# Nanobody design against a Serratia N-6 DNA methylase

Target, an N-6 DNA methylase from Serratia (possibly a single domain of it): MAFMSLELGDKHRGQFFTPWSVASMMAKLQFTGLEQRLLTQPFVTISEPACGAGAMMIAAAAEIQALGYMPSRHMWVSCVDIDVVAMSMAYIQLSSLGIPGEVVLGNALAYERRLVMCTPMHWLEQWPLRLQTLR

Starting nanobody, numbered sequentially along the chain: EVQLVESGGGLVQAGGSLRLSCAASGFPVSYATSTWYRQAPGKEREWVAAIDINGDTEYADSVKGRFTISRDNSKNTVYLQMNSLKPEDTAVYYCNVRLKFFISGRPDYWGQGTQVTVSS

This is the structural model for those sequences.
């Protein structure tokens, strides 16, 4: 709650906190057919170039878990936001939930990456090695 | 289910104007990047204009100053206002949507296109 009082969300109204109903709906849309993808590929990668506090990625992890998979091993996330408060909240939430990935302070449109913070599960499940298999 | 329905195309004389609409259902357009593409016969599909989640716009050099992309969240619709039309603008115009987050290997959403024909 304190972070909401210090900023008007992110600089573009509502981007800071995506409502759960929208996040859940978008996760379901994007994961149509995921079971068949994971029969032939070990994981999927997920990008969110203006991630806010990370609600979309949390909904994505919940959906993967509901489908019977493990977020720690079957998804990897790359979240970017220009707002340091949003980036920090996303990092804390993704880290606490065991979601592997990176949270980047920067501007995705300009391909700017000022600070990159990888979640603990990124290291614990050896994601730097696993990501090389996408080549 | 996501659906994109383009409308507003037609035949217009050079120098005229048209407004294309891309009506979206199944998701709110404020949570997606929307892009207009066009394809003339015998040519590759070309990027025309985009409006991102933040409302920031970009234009191809060939249309800058003549075309304006906009979004009306209350109608869940993206528009392309095309002014000072030239015969070179003749093409099928397509609406494309990329949701706020995207997963590897999953394609964007496309409409079926609307024909714009500019006569000299």

All structures and binding effects here were predicted from modelled interfaces, and none was measured.

## Step 1: Phe27Arg/Tyr31Asn

Both substitutions fell in CDR1 of the starting nanobody, the initial reference. Phe27 had rested against target Met25, and Tyr31 against target Thr18, Val22 and Met26.

By the model, the variant was far less likely to bind, and it could not be placed reliably on the target. Polar side chains probably suited this largely hydrophobic helical surface poorly, although the two effects could not be separated.

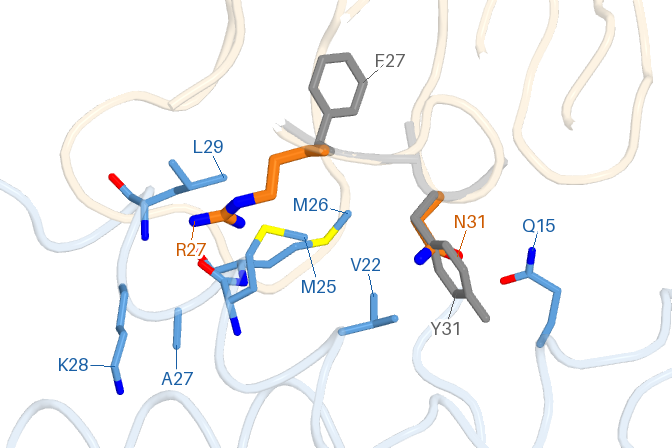
Phe27Arg/Tyr31Asn laid onto the reference pose near target Val22, Met25, Met26 and Leu29, with old side chains gray, new ones orange and target residues blue. Here and below, any dashes link polar atoms that lie close in one sampled model; the text follows the consensus of the predictions, so the two can differ.

## Step 2: Phe101Leu/Arg106Lys

In CDR3, Phe101 had sat among target Met26, Ala27, Gln30, Ile46, Glu48, Met56 and Met57. Arg106 had touched target Gln30 and hydrogen-bonded to the Thr32 backbone.

Computed binding went up, and this variant became the reference. Leu101 kept the hydrophobic partners and a backbone hydrogen bond to Gln30, but no longer pressed against Gln30 or Glu48. Lys106 bonded instead to the target's Leu29 backbone, close to the like charge of Arg37. Leucine may have fitted the pocket more comfortably, but neither substitution was tested alone.

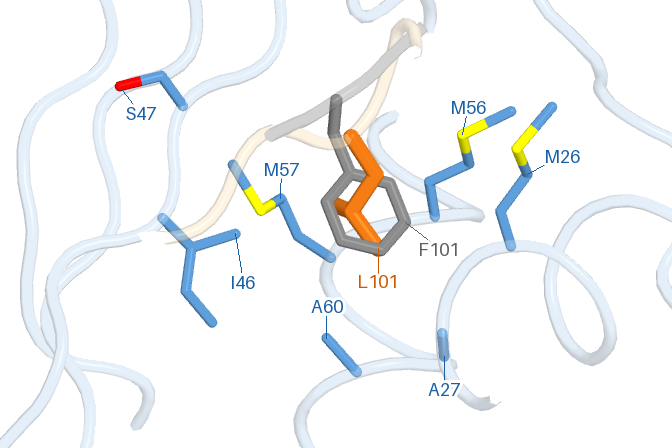
Phe101Leu among target Met26, Ala27, Ile46, Met56 and Met57.

## Step 3: Leu99Gly/Phe102Asn

Leu99 in CDR3 had covered target Met26, Leu29 and Gln30. Nearby, Phe102 had lain against the target strand at Ser47, pairing with it backbone to backbone.

The calculation disfavored the pair. Gly99 only grazed Gln30, while Asn102 preserved the backbone pairing and added a hydrogen bond to Ser47. Losing leucine's hydrophobic cover, perhaps along with some loop rigidity, seemed the likelier cost.

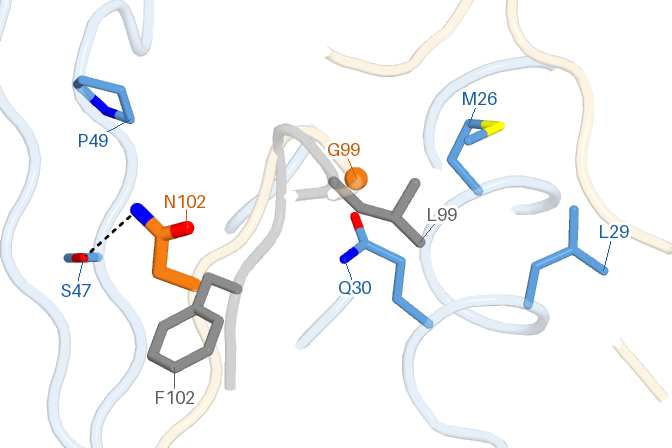
Leu99Gly/Phe102Asn with target Met26, Leu29, Gln30, Ser47 and Pro49.

## Step 4: Asp56Tyr

Asp56 in CDR2 had made only faint contact with target Leu109.

Computed binding stayed about the same, so the reference was retained. Tyr56 found no consistent partner on the target. The position apparently lay too far out for a change in charge or size to matter.

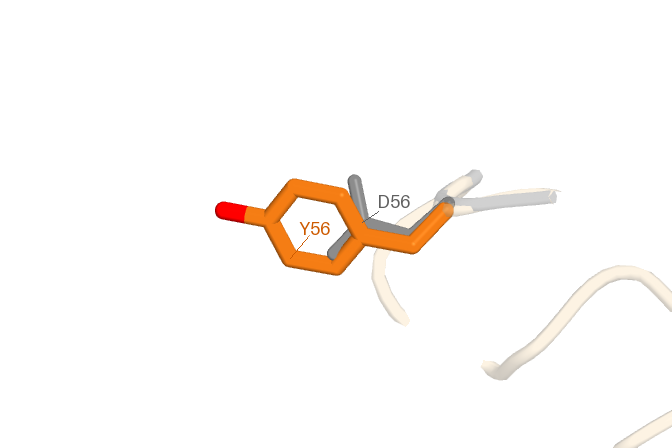
Asp56Tyr with the old binder laid onto the new pose and no target residue near enough to draw.

## Step 5: Phe27Leu/Leu101Phe

In the reference, CDR1's Phe27 only brushed target Met26 and Leu29. Leu101 in CDR3 occupied the pocket formed by target Met26, Ala27, Ile46, Met56 and Met57.

This variant was less likely to bind, by the model. Leu27 remained marginal, while the restored Phe101 reached Gln30 and Glu48 again but missed Met57. The result agreed with a preference for leucine at 101, though the accompanying CDR1 substitution left that unproven.

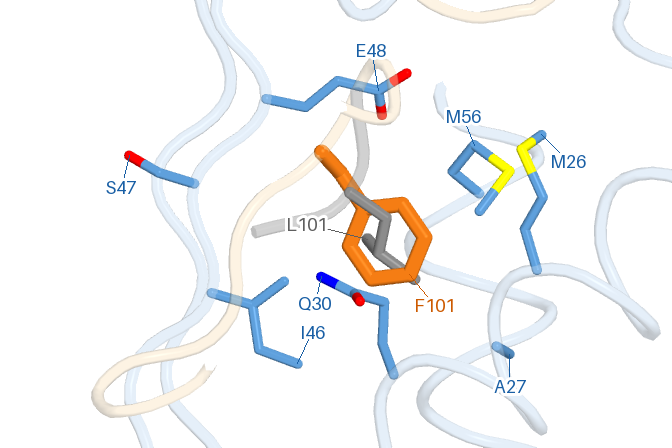
Leu101Phe beside target Met26, Ala27, Gln30, Ile46, Glu48 and Met56.

## Step 6: Leu99Thr/Ile103His

Two aliphatic CDR3 residues were replaced. Leu99 had contacted target Met26, Leu29 and Gln30, and Ile103 had nestled against target Gln30, Phe31 and Val44.

Computed binding fell sharply, and the model settled on no trustworthy arrangement. Both new side chains were more polar, and either could have spoiled a hydrophobic contact.

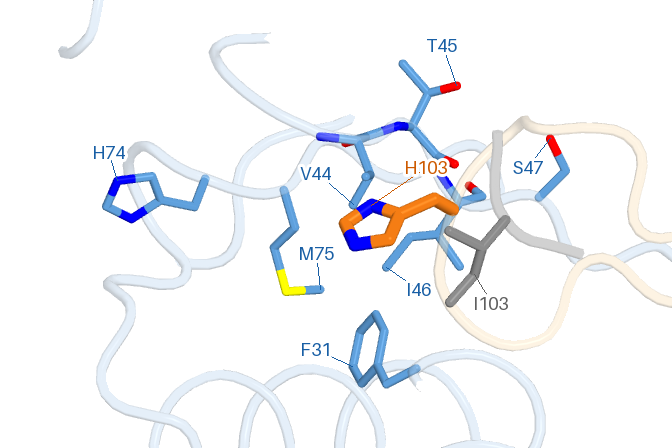
Ile103His laid onto the reference pose near target Phe31, Val44, Thr45 and Ile46.

## Step 7: Tyr31Trp/Ile103Asn

CDR1's Tyr31 had spanned target Thr18, Val22, Met26 and Met56, while CDR3's Ile103 had met target Gln30, Phe31 and Val44.

The combination was strongly disfavored by the calculation and gave no dependable complex. Tryptophan may have been too bulky for the tyrosine site, or asparagine too polar beside Phe31 and Val44.

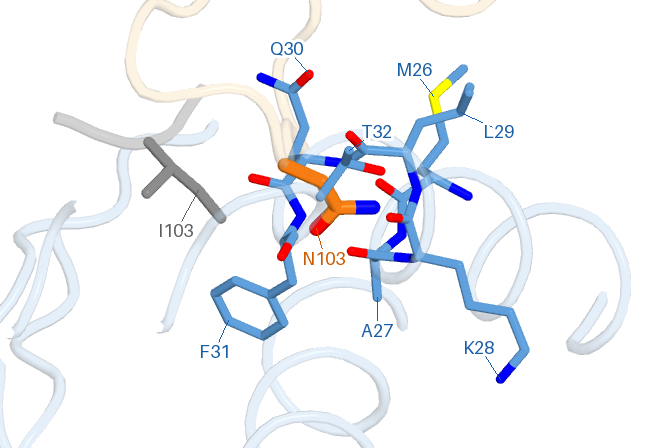
Ile103Asn laid onto the reference pose near target Leu29, Gln30, Phe31 and Thr32.

## Step 8: Phe27Val/Ile53Val

Phe27 in CDR1 had lightly touched target Met26 and Leu29, and Ile53 in CDR2 had leaned on target Ala50.

With both side chains shortened, computed binding went down. Val27 had no lasting target contact, Val53 hardly reached Ala50, and the binder's Leu101 lost touch with Met26. Trimming these peripheral residues may have loosened the central fit.

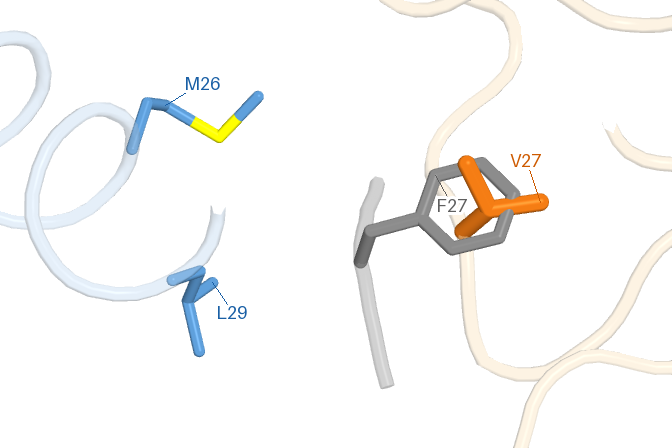
Phe27Val near target Met26 and Leu29.

## Step 9: Tyr31Asp

This substitution changed only Tyr31, the CDR1 residue that had lain across target Thr18, Val22, Met26 and Met56.

The model rated the variant much less likely to bind and could not position it with confidence. Aspartate removed the ring and introduced a charge beside valine and methionines, which would offer little compensation for its lost hydration.

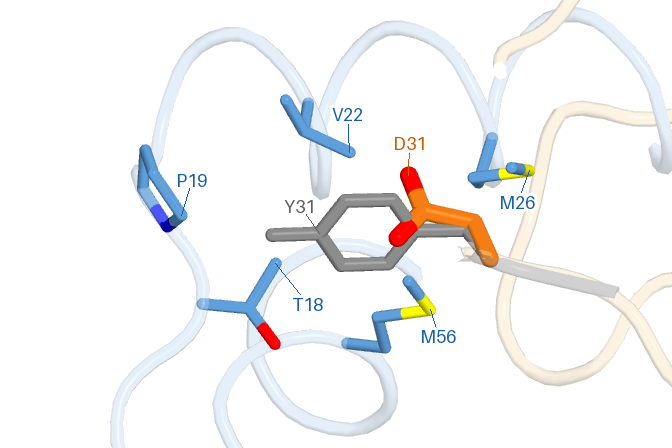
Tyr31Asp laid onto the reference pose beside target Thr18, Val22, Met26 and Met56.

## Step 10: Leu99Tyr

An aromatic ring replaced CDR3's Leu99, which had fitted against target Met26, Leu29 and Gln30.

A large drop in computed binding followed. Tyr99 retained only Met26. Elsewhere on the binder, Phe27 settled against target Met25, Met26 and Leu29, while Pro28 lost Met25 and Tyr31 lost Thr18. Together with the glycine and threonine variants, this suggested that the site needed leucine's size and shape as well as hydrophobicity.

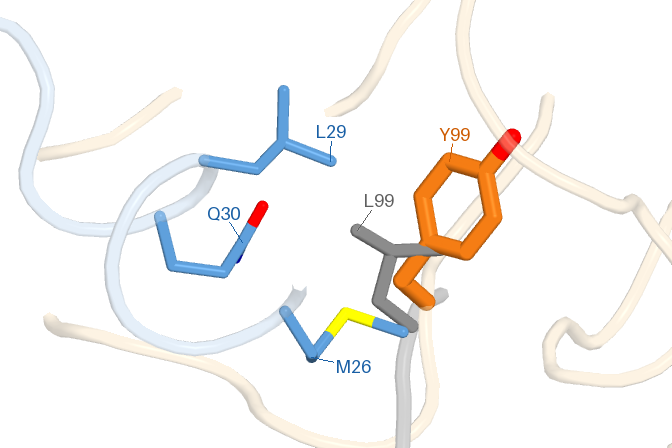
Leu99Tyr beside target Met26, Leu29 and Gln30.

## Step 11: Tyr31Ala

Tyr31 in CDR1 was cut back to a methyl group, removing the ring that had contacted target Thr18, Val22, Met26 and Met56.

The calculation heavily disfavored it, and no reliable binding geometry emerged. Because alanine added neither charge nor bulk, losing the tyrosine side chain was apparently enough to explain the aspartate result too.

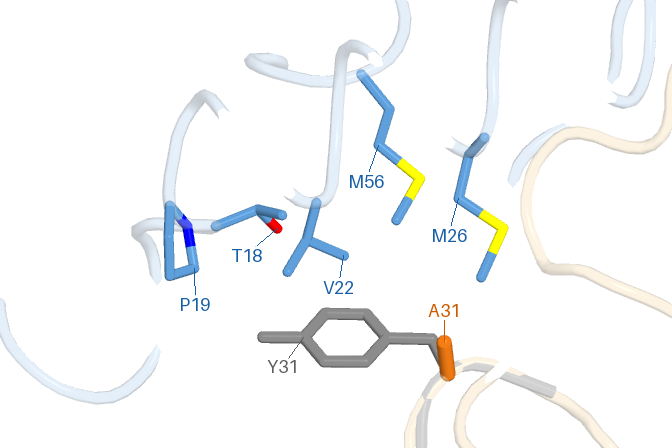
Tyr31Ala laid onto the reference pose beside target Thr18, Val22, Met26 and Met56.

## Step 12: Ile103Val

Ile103 in CDR3, which had touched target Gln30, Phe31 and Val44, was shortened by one carbon.

Computed binding rose substantially, making this the new reference. Val103 kept those partners and also reached Ile46. The binder's Lys100 gained a hydrogen bond to target Gln15, while Lys106 lost its bond to the Leu29 backbone. Valine remained hydrophobic and beta-branched, as suits strand pairing, and its smaller size probably let the loop seat more closely.

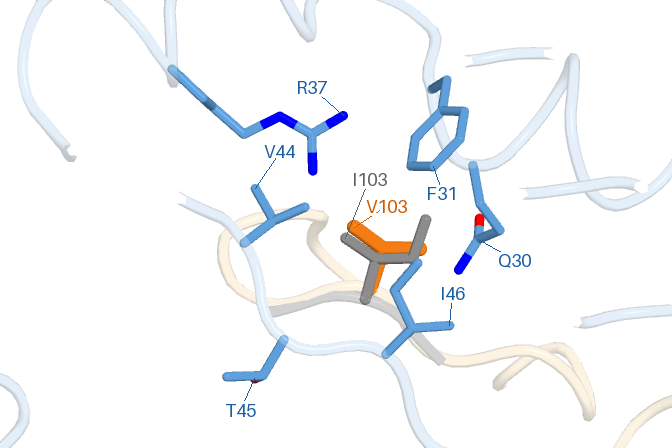
Ile103Val among target Gln30, Phe31, Val44 and Ile46.

## Step 13: Ser104Ile

The backbone of CDR3's Ser104 had hydrogen-bonded to target Arg37 and to the Thr45 backbone, which its hydroxyl also engaged.

By the model, the substitution made binding less likely. Ile104 kept the backbone pairing and lay against Thr45 and Ser47, but the hydroxyl bond and the Arg37 link were gone. The binder's Lys100 and Leu101 also lost their bonds to Gln15 and Gln30, respectively. Extra nonpolar contact seemingly could not replace this polar network.

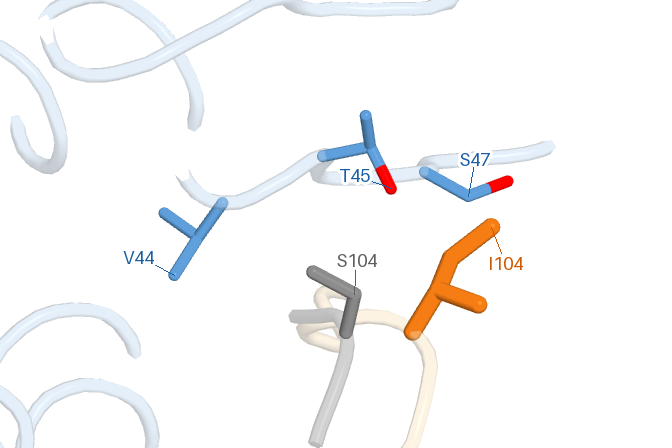
Ser104Ile alongside target Val44, Thr45 and Ser47.

## Step 14: Leu101Ile

Leu101 in CDR3, enclosed by target Met26, Ala27, Ile46, Met56 and Met57, was exchanged for its isomer.

The change lowered computed binding. Ile101 held Met26, Ile46, Met56 and the backbone bond to Gln30, but lost Ala27 and Met57. Branching nearer the backbone probably left part of the pocket unfilled. Phenylalanine's mixed contacts with Met57 also fitted the idea that shape mattered more than bulk here.

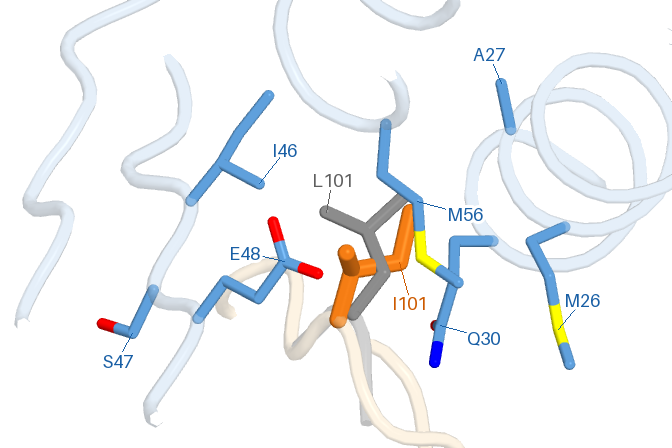
Leu101Ile among target Met26, Ala27, Gln30, Ile46 and Met56.

## Step 15: Phe27Tyr/Tyr31Phe

These CDR1 substitutions added a hydroxyl to one ring and removed it from another. Phe27 had skimmed target Met25, Met26 and Leu29, and Tyr31 had covered target Thr18, Val22, Met26 and Met56.

The variant came out far less likely to bind, by the model. Tyr27 contacted Met26 and Gln30, whereas Phe31 kept only Val22 and Met26. The binder's Lys100 also lost its bond to Gln15. Tyrosine's hydroxyl may have helped position ring 31, but Tyr27 could equally have disturbed the fit.

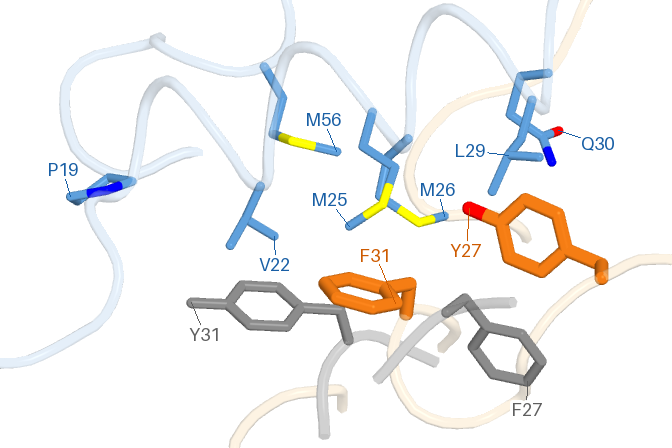
Phe27Tyr/Tyr31Phe with target Val22, Met25, Met26, Gln30 and Met56.

## Step 16: Tyr31Glu/Lys100Asn

CDR1's Tyr31 had contacted target Thr18, Val22, Met26 and Met56. CDR3's Lys100 had run along target Glu48, Pro49 and Ala50, forming a salt bridge with Glu48 and hydrogen bonds to Gln15 and the Ala50 backbone.

Computed binding went down steeply, leaving no credible model of the complex. Asparagine could not supply the salt bridge, but earlier replacements of Tyr31 alone had been similarly damaging, so the contribution of Lys100 remained uncertain.

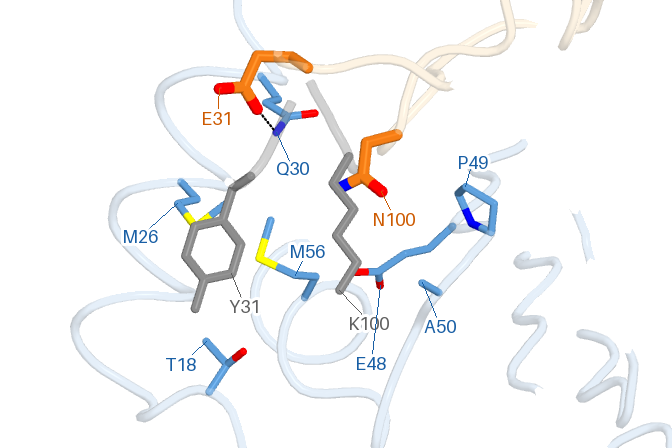
Tyr31Glu/Lys100Asn laid onto the reference pose near target Thr18, Met26, Glu48, Ala50 and Met56.

## The final design and what the target wants

The best design came from step 12 and carried Phe101Leu/Ile103Val/Arg106Lys. Its interface was modelled with confidence, and it was predicted to be far more likely to bind than the start.

Final sequence: EVQLVESGGGLVQAGGSLRLSCAASGFPVSYATSTWYRQAPGKEREWVAAIDINGDTEYADSVKGRFTISRDNSKNTVYLQMNSLKPEDTAVYYCNVRLKLFVSGKPDYWGQGTQVTVSS

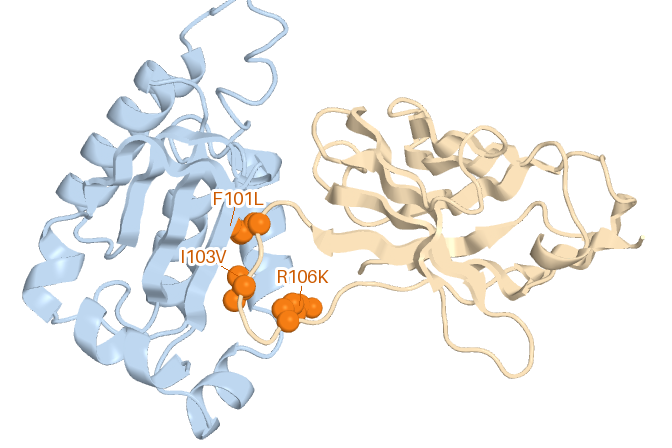
The final complex, with the target pale blue, the binder pale orange and side chains that differ from the start as orange spheres.

The predictions favored an interface carried by CDR3 and supported by Tyr31 in CDR1. They preferred closely fitting aliphatic side chains: Leu99 on target Met26, Leu29 and Gln30, Leu101 in the methionine-rich pocket, and Val103 against target Phe31, Val44 and Ile46. Binder residues 102 and 104 paired with the target strand at Ser47 and Thr45, with serine's hydroxyl adding a hydrogen bond at 104. Lys100 complemented target Glu48, although its value, like that of Lys106, was never isolated. Binder position 56 appeared to matter little.

The calculations argued against removing Tyr31, placing tyrosine at 99, or using isoleucine at 101 or 104. Polar residues at 99 or 103 and replacements of Phe27 were also disfavored, though only in combinations. Overall, the predictions favored hydrophobic side chains of the right shape, with the neighboring hydrogen bonds kept intact.